# Nanobody design against a Nostoc DUF1257 protein

The target was a DUF1257 domain-containing protein from an unclassified Nostoc, and its sequence may represent one domain of a larger protein.

Target sequence: MSHFSQIAVKFKDQSCLVEALQRLGFYPQIHHKPVNLYGYQGDKREQVAHIVVPRNQISYDSNDLGFYWNGFEYECLISEFDQRWGQAARDKGLGSQFVPKLQEQY

Starting nanobody (VHH): QVQLVESGGGLVQPGGSLRLSCAASGITFSKYAAGWYRQAPGKQRELVARSLTDGSTFYADSVKGRFTISRDNDKSTVYLQMNSLKPEDTAVYYCNIASYDYDTGEFFESWGQGTQVTVSS

The site included a helix ending in the target's Gln22, Arg23 and Leu24, a loop carrying Gly25, Tyr27 and Pro28, and Gln29 on a strand. Other helices contributed Asn56, Gln57, Arg90 to Lys92, Lys101, Glu104 and Gln105. The starting nanobody placed CDR3 around Tyr27, CDR2 beside Gln22 and Arg23, and framework residues against Leu24, Arg90 and Asp91.

All structures and effects described here come from computational prediction, not measurement. Numbering is sequential along each chain and follows no antibody scheme. Each variant was made from and compared with the reference, meaning the best design up to that point.

## 1. F107D

F107D was predicted to weaken binding. In CDR3, Phe107 had rested against the target's Tyr27, Asn56 and Gln57, and with aspartate the model found no reliable arrangement of the complex. A short, charged side chain probably could not replace the ring's broad contact surface. The starting design remained the reference.

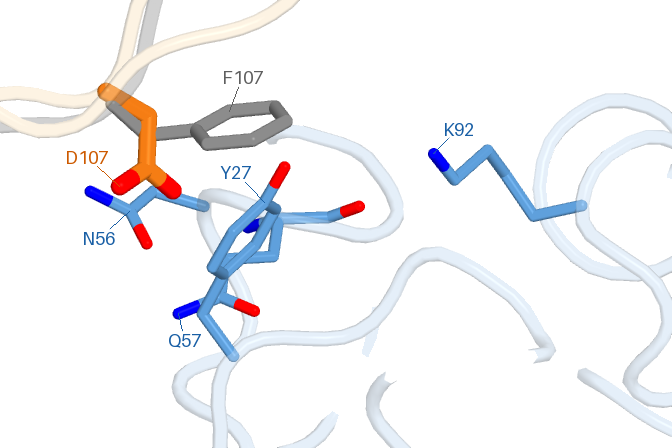
F107D laid onto the reference pose near Tyr27, Asn56, Gln57 and Lys92, with the old side chain gray, the new one orange and target residues blue. These views use one predicted model apiece and draw its polar contacts as dashes; only those that persist from model to model count as bonds in the text.

## 2. Y59D, Y100I and G105P

Together, Y59D, Y100I and G105P were expected to hurt. The backbones of Tyr59 in CDR2 and Gly105 in CDR3 had hydrogen-bonded to the target's Gln105 and Asn56, respectively. The binder's Tyr100 had lain against Tyr27 and Gln57 and bonded to Gln29. The variant could not be placed with confidence and was dropped. Losing a ring or stiffening the loop with proline could have been responsible, but the effects were not separable.

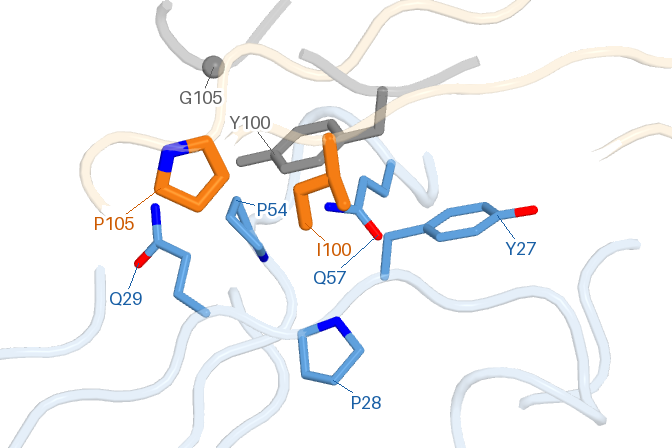
Y100I and G105P with the target's Tyr27, Pro28, Gln29, Pro54 and Gln57.

## 3. Y102M

The prediction for Y102M was weaker binding. Tyr102 in CDR3 had leaned on the target's Tyr27, whereas the methionine variant had no dependable pose. Methionine is hydrophobic but flexible, and may have been a poor substitute for a flat ring with a polar tip. Tyr102 stayed.

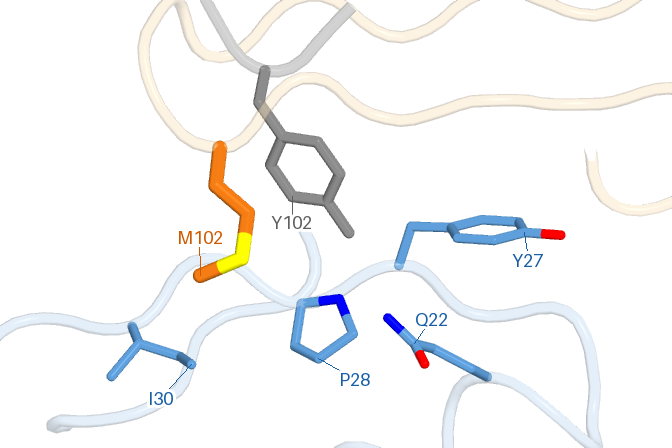
Y102M beside the target's Gln22, Tyr27, Pro28 and Ile30.

## 4. Y59L

Y59L was predicted to strengthen binding greatly. The CDR2 backbone at this position lost its hydrogen bond to the target's Gln105, and Leu59 made no persistent contact of its own. Elsewhere, the binder's Arg50 gained a hydrogen bond to the backbone of Arg23, and its Leu52 settled against Gln22.

The local contacts did not explain the gain, which may have come indirectly from a better-seated CDR2. This variant became the reference.

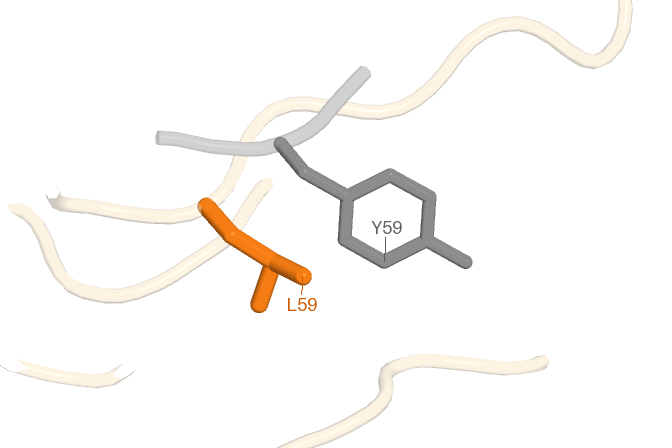
Y59L, with no target residue near enough to be drawn.

## 5. S56D, F58Y and F107Y

The combination of S56D, F58Y and F107Y was expected to help. In CDR2, Ser56 had made no lasting contact, while Asp56 lay against the target's Arg23 and formed a salt bridge with it. Tyr58 kept the phenylalanine's contacts with Arg23, Leu24 and Gln105. In CDR3, Tyr107 still covered Tyr27 and Gln57 and added a hydrogen bond to Lys92.

Adding polar partners for basic residues while preserving the rings was a plausible source of the gain, though no one mutation could be credited. All three were carried into the new reference.

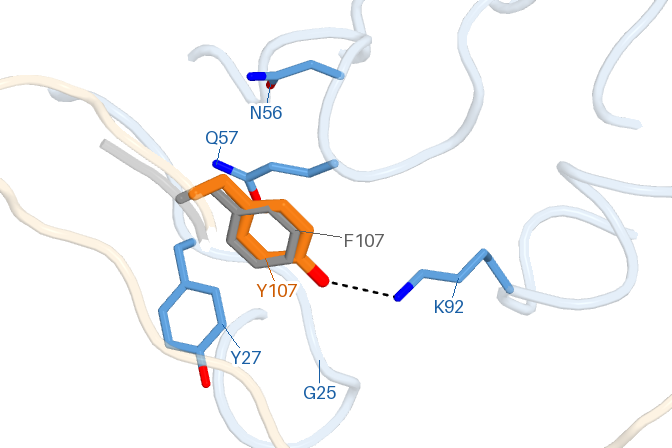
F107Y among the target's Gly25, Tyr27, Asn56, Gln57 and Lys92.

## 6. L52V, Y100R and Y107H

With L52V, Y100R and Y107H, predicted binding was much weaker. The binder's Leu52 had contacted Gln22 and Arg23, while Tyr100 and Tyr107 had both touched Tyr27 and bonded to Gln29 and Lys92, respectively. No trustworthy complex emerged. Shortening the leucine and replacing both tyrosines probably disturbed CDR2 and CDR3 packing together, with individual shares unknown. None was kept.

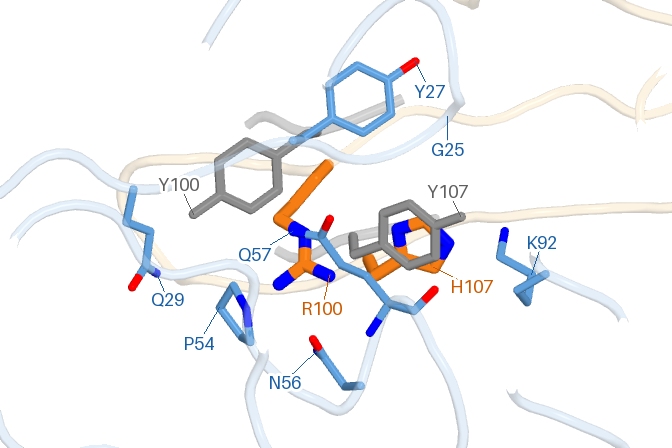
Y100R and Y107H overlaid on the reference pose near the target's Tyr27, Gln29, Asn56, Gln57 and Lys92.

## 7. Y100H

Y100H alone was expected to hurt badly. Tyr100 had combined packing on the target's Tyr27 with a hydrogen bond to Gln29, and histidine left the binder's placement uncertain. Although aromatic and able to hydrogen-bond, histidine is shorter and may not have reached both partners. The reference was unchanged.

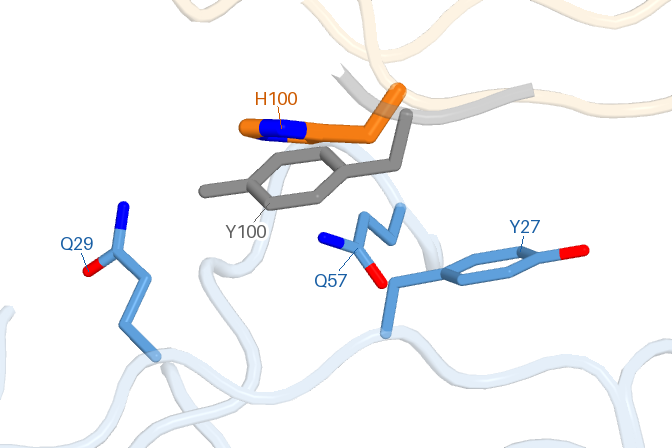
Y100H overlaid on the reference pose with the target's Tyr27, Gln29 and Gln57.

## 8. L52H, Y100G and Y102I

Combining L52H, Y100G and Y102I was predicted to weaken binding. His52 only grazed the target's Gln22 and Arg23, where leucine had packed. Gly100 scarcely reached Tyr27 and lacked the bond to Gln29. Ile102 contacted Pro28 in place of the tyrosine's hydrogen bond to Gln22.

The binder's Arg50 also lost its bond to the Gln22 backbone, and Asp56 and Tyr58 no longer packed against Arg23. The interface appeared to have loosened broadly, and the variant was set aside. The contacts did not explain why it suffered less than Y100H alone.

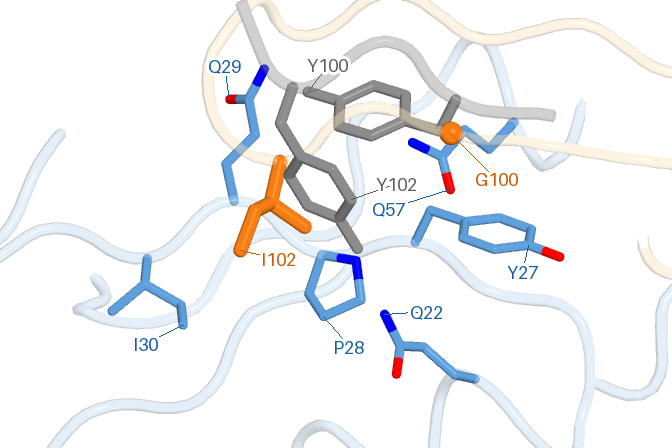
Y102I and Y100G with the target's Gln22, Tyr27, Pro28, Gln29 and Gln57.

## 9. Y107D

Y107D brought a large predicted weakening of binding. Tyr107 had covered the target's Tyr27 and Gln57 and bonded to Lys92, but the aspartate variant gave no credible pose. An acid might seem suited to a nearby lysine, yet this result and F107D both suggested that the ring's packing mattered more. Tyr107 was retained.

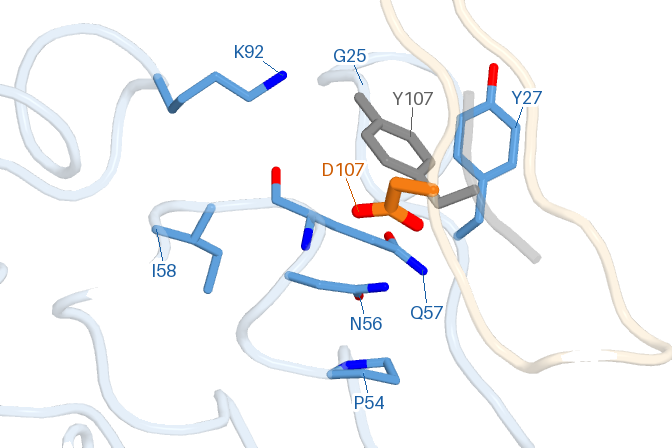
Y107D superimposed on the reference pose near the target's Tyr27, Asn56, Gln57 and Lys92.

## 10. Y100K

Y100K was expected to hurt severely. It removed the ring that met the target's Tyr27 and the hydroxyl available to Gln29, and the model could not settle on a complex. Lysine offers length and a hydrogen-bond donor but no flat face, so the position seemed to need tyrosine's shape as well as its reach. The mutation was discarded.

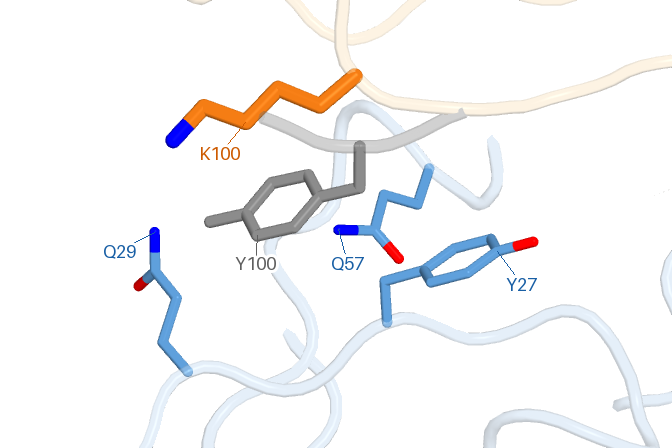
Y100K superimposed on the reference pose beside the target's Tyr27, Gln29 and Gln57.

## 11. Y58D

For Y58D, the model predicted far weaker binding. Tyr58 in CDR2 had spanned the target's Arg23, Leu24 and Gln105, and with aspartate the pose became unreliable. A negative charge near Arg23 apparently could not compensate for uncovering a patch that included hydrophobic Leu24. The reference kept Tyr58.

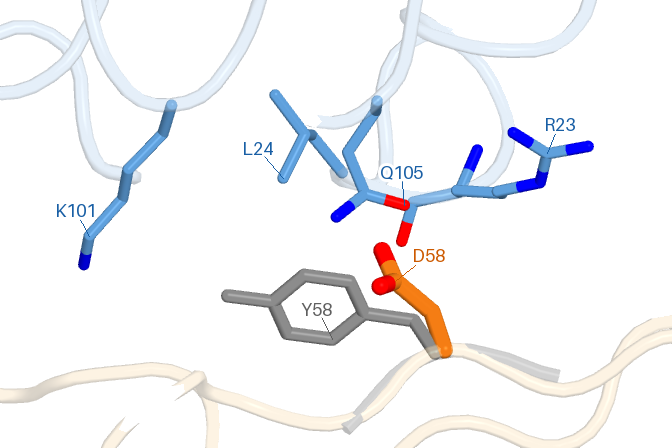
Y58D placed on the reference pose with the target's Arg23, Leu24, Lys101 and Gln105.

## 12. A98N

A98N was predicted to strengthen binding. Ala98 in CDR3 had only brushed the target's Tyr27. Asn98 packed against that residue, hydrogen-bonded to it through both side chain and backbone, and also bonded to the backbone of Gly25. A compact amide, able to donate and accept hydrogen bonds, seemed well matched to this loop.

Elsewhere in the binder, Gln44 gained a bond to the Arg90 backbone and Gly105 a backbone bond to Asn56. Tyr102 exchanged its bond to Gln22 for packing on Tyr27, and Arg50 lost its bond to Tyr27. The variant became the reference.

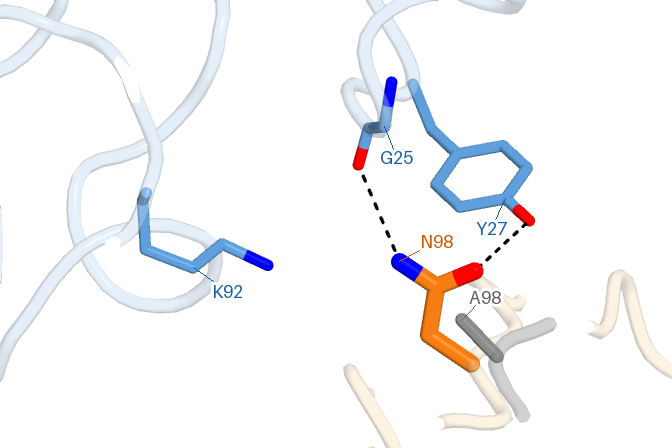
A98N beside the target's Gly25, Tyr27 and Lys92.

## 13. Y58K

A large loss of binding strength was predicted for Y58K. The tyrosine's contacts with the target's Arg23, Leu24 and Gln105 gave way to an unresolved pose. Repulsion from Arg23 may have contributed, but aspartate had also fared badly, pointing to the missing ring as the shared cause. Lysine was not adopted.

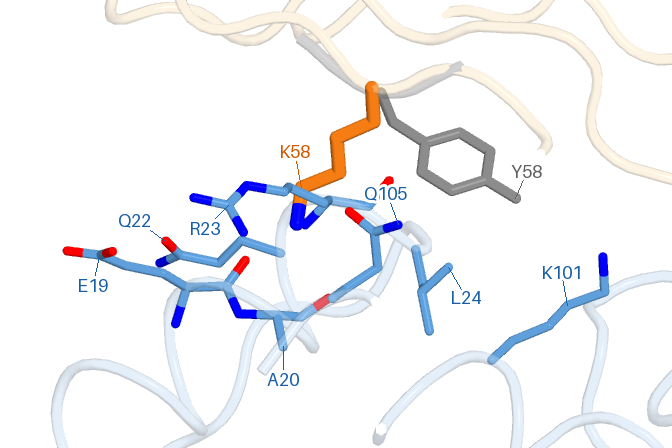
Y58K placed on the reference pose near the target's Arg23, Leu24, Lys101 and Gln105.

## 14. Y58I

Y58I was expected to hurt substantially. Ile58 still touched the target's Arg23 but no longer reached Leu24 or Gln105. The binder's Gln44 also lost its hydrogen bonds to Arg90, and Leu52 its packing on Gln22. Hydrophobicity alone appeared insufficient, since only phenylalanine and tyrosine had been seen to cover the whole patch. The reference stood.

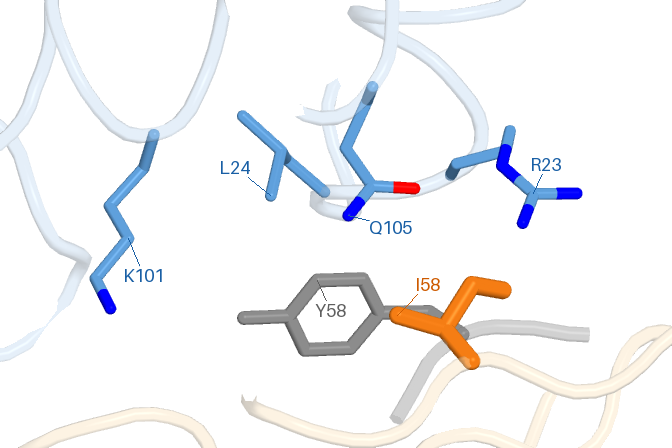
Y58I with the target's Arg23, Leu24, Lys101 and Gln105.

## 15. E109Q

E109Q was predicted to weaken binding sharply. Glu109 in CDR3 had formed a salt bridge with the target's Lys92, and the glutamine variant could not be positioned reliably. Because glutamine nearly preserves the shape while removing the charge, the charge was probably what mattered. Glu109 stayed.

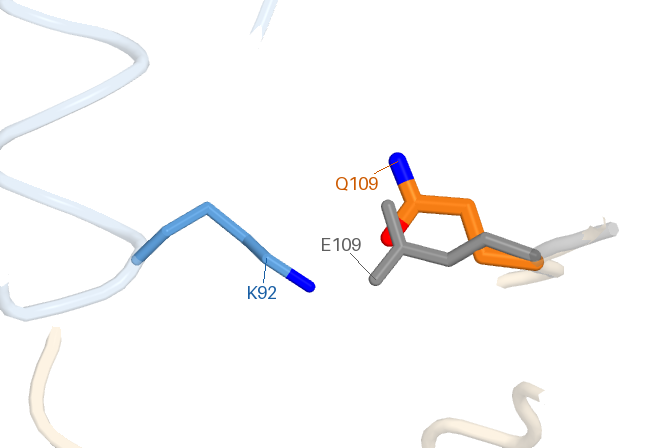
E109Q overlaid on the reference pose next to the target's Lys92.

## 16. A33T, N98S and E109Q

Made together, A33T, N98S and E109Q were expected to hurt considerably. In CDR1, Thr33 hydrogen-bonded to the target's Tyr27, which alanine had only skimmed. Ser98 kept the asparagine's interactions with Tyr27 but lost the bond to Gly25, and Gln109 made only a faint contact with Lys92 in place of the salt bridge.

E109Q alone had caused a large predicted loss, so it could have accounted for this one, leaving the merits of the other mutations unknown. None was carried forward.

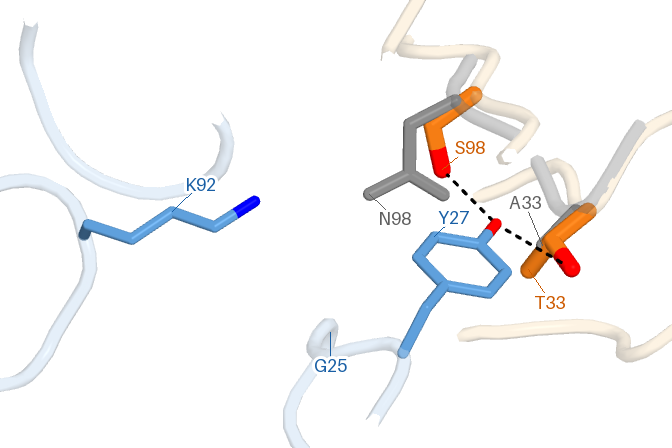
N98S and A33T near the target's Gly25, Tyr27 and Lys92.

## 17. D56W

With D56W, binding was predicted to weaken. Trp56 in CDR2 still lay against the target's Arg23 but could not form the salt bridge, and the binder's Gln44 lost its bond to the Arg90 backbone. Tryptophan can stack with arginine, but charge pairing appeared to serve better here. Asp56 was kept.

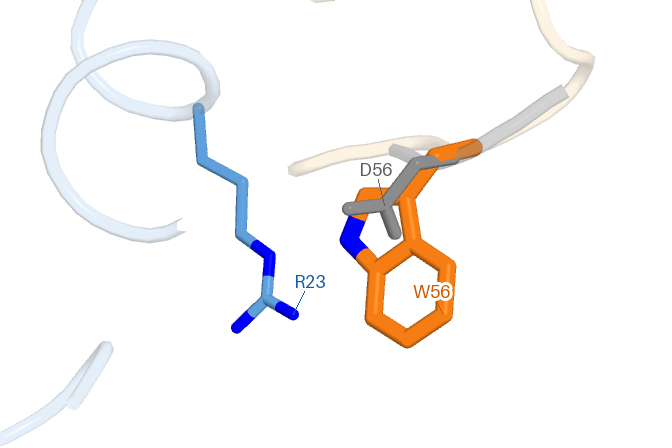
D56W beside the target's Arg23.

## 18. R50Y

R50Y was expected to hurt greatly. Arg50 in CDR2 had rested on the target's Gly25 and hydrogen-bonded to the backbones of Gln22 and Arg23, and tyrosine yielded no convincing pose. Arginine's guanidinium group suits the exposed carbonyls at a helix end, an arrangement that a rigid ring with a lone hydroxyl probably could not reproduce. The reference was retained.

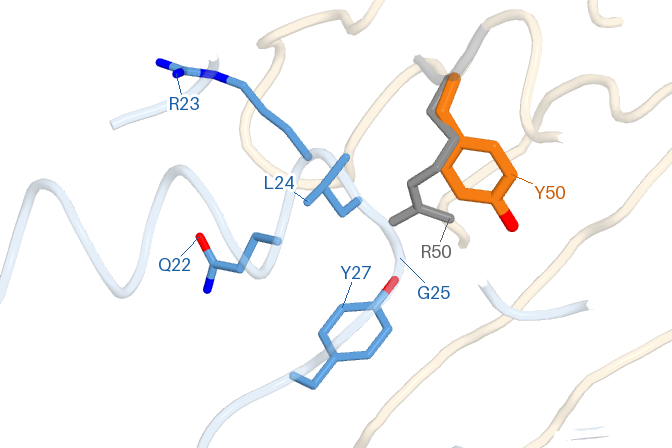
R50Y laid onto the reference pose with the target's Gln22, Arg23, Leu24, Gly25 and Tyr27.

## The resulting design

The best design was variant 12, carrying S56D, F58Y, Y59L, A98N and F107Y. It was predicted to bind far more strongly than the starting nanobody, and its interface was modelled with confidence.

Final sequence: QVQLVESGGGLVQPGGSLRLSCAASGITFSKYAAGWYRQAPGKQRELVARSLTDGDTYLADSVKGRFTISRDNDKSTVYLQMNSLKPEDTAVYYCNINSYDYDTGEYFESWGQGTQVTVSS

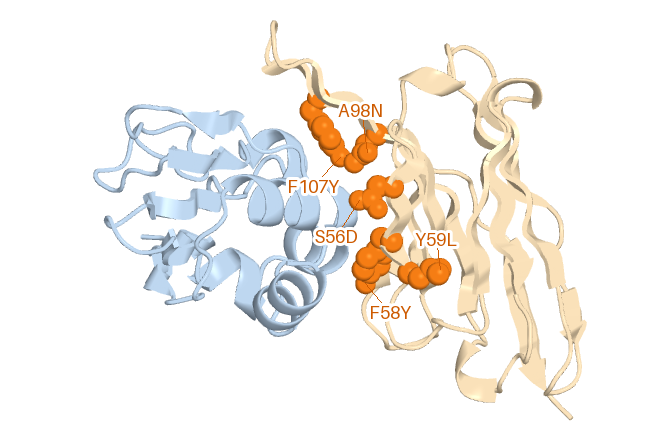
The final complex, with the target pale blue, the binder pale orange and side chains that differ from the start as orange spheres.

## What this target wants from a binder

The predictions favored surrounding the target's Tyr27 with aromatic side chains at CDR3 positions 100, 102 and 107. Tyrosines there also supplied hydrogen bonds to Gln29, the Pro28 backbone and Lys92, respectively. Position 98 did better with asparagine than alanine, reaching both Tyr27 and the Gly25 backbone.

In CDR2, the predictions favored Arg50 against the backbone of Gln22 and Arg23, and an aromatic ring at 58 across Arg23, Leu24 and Gln105. Leucine was preferred to tyrosine at 59, apparently through an indirect effect. Acidic side chains suited binder positions 56 and 109, opposite Arg23 and Lys92. The binder's Leu52 and Gly105 also made contacts but were changed only in combination. Its framework contacts went untested, including the like-charge pairing of Asp61 with the target's Glu104.

The changes to avoid, by these predictions, were replacing the interface rings with charged or aliphatic side chains, shrinking Tyr100 to histidine, removing the charge at 109, and putting an aromatic residue in place of Arg50 or Asp56.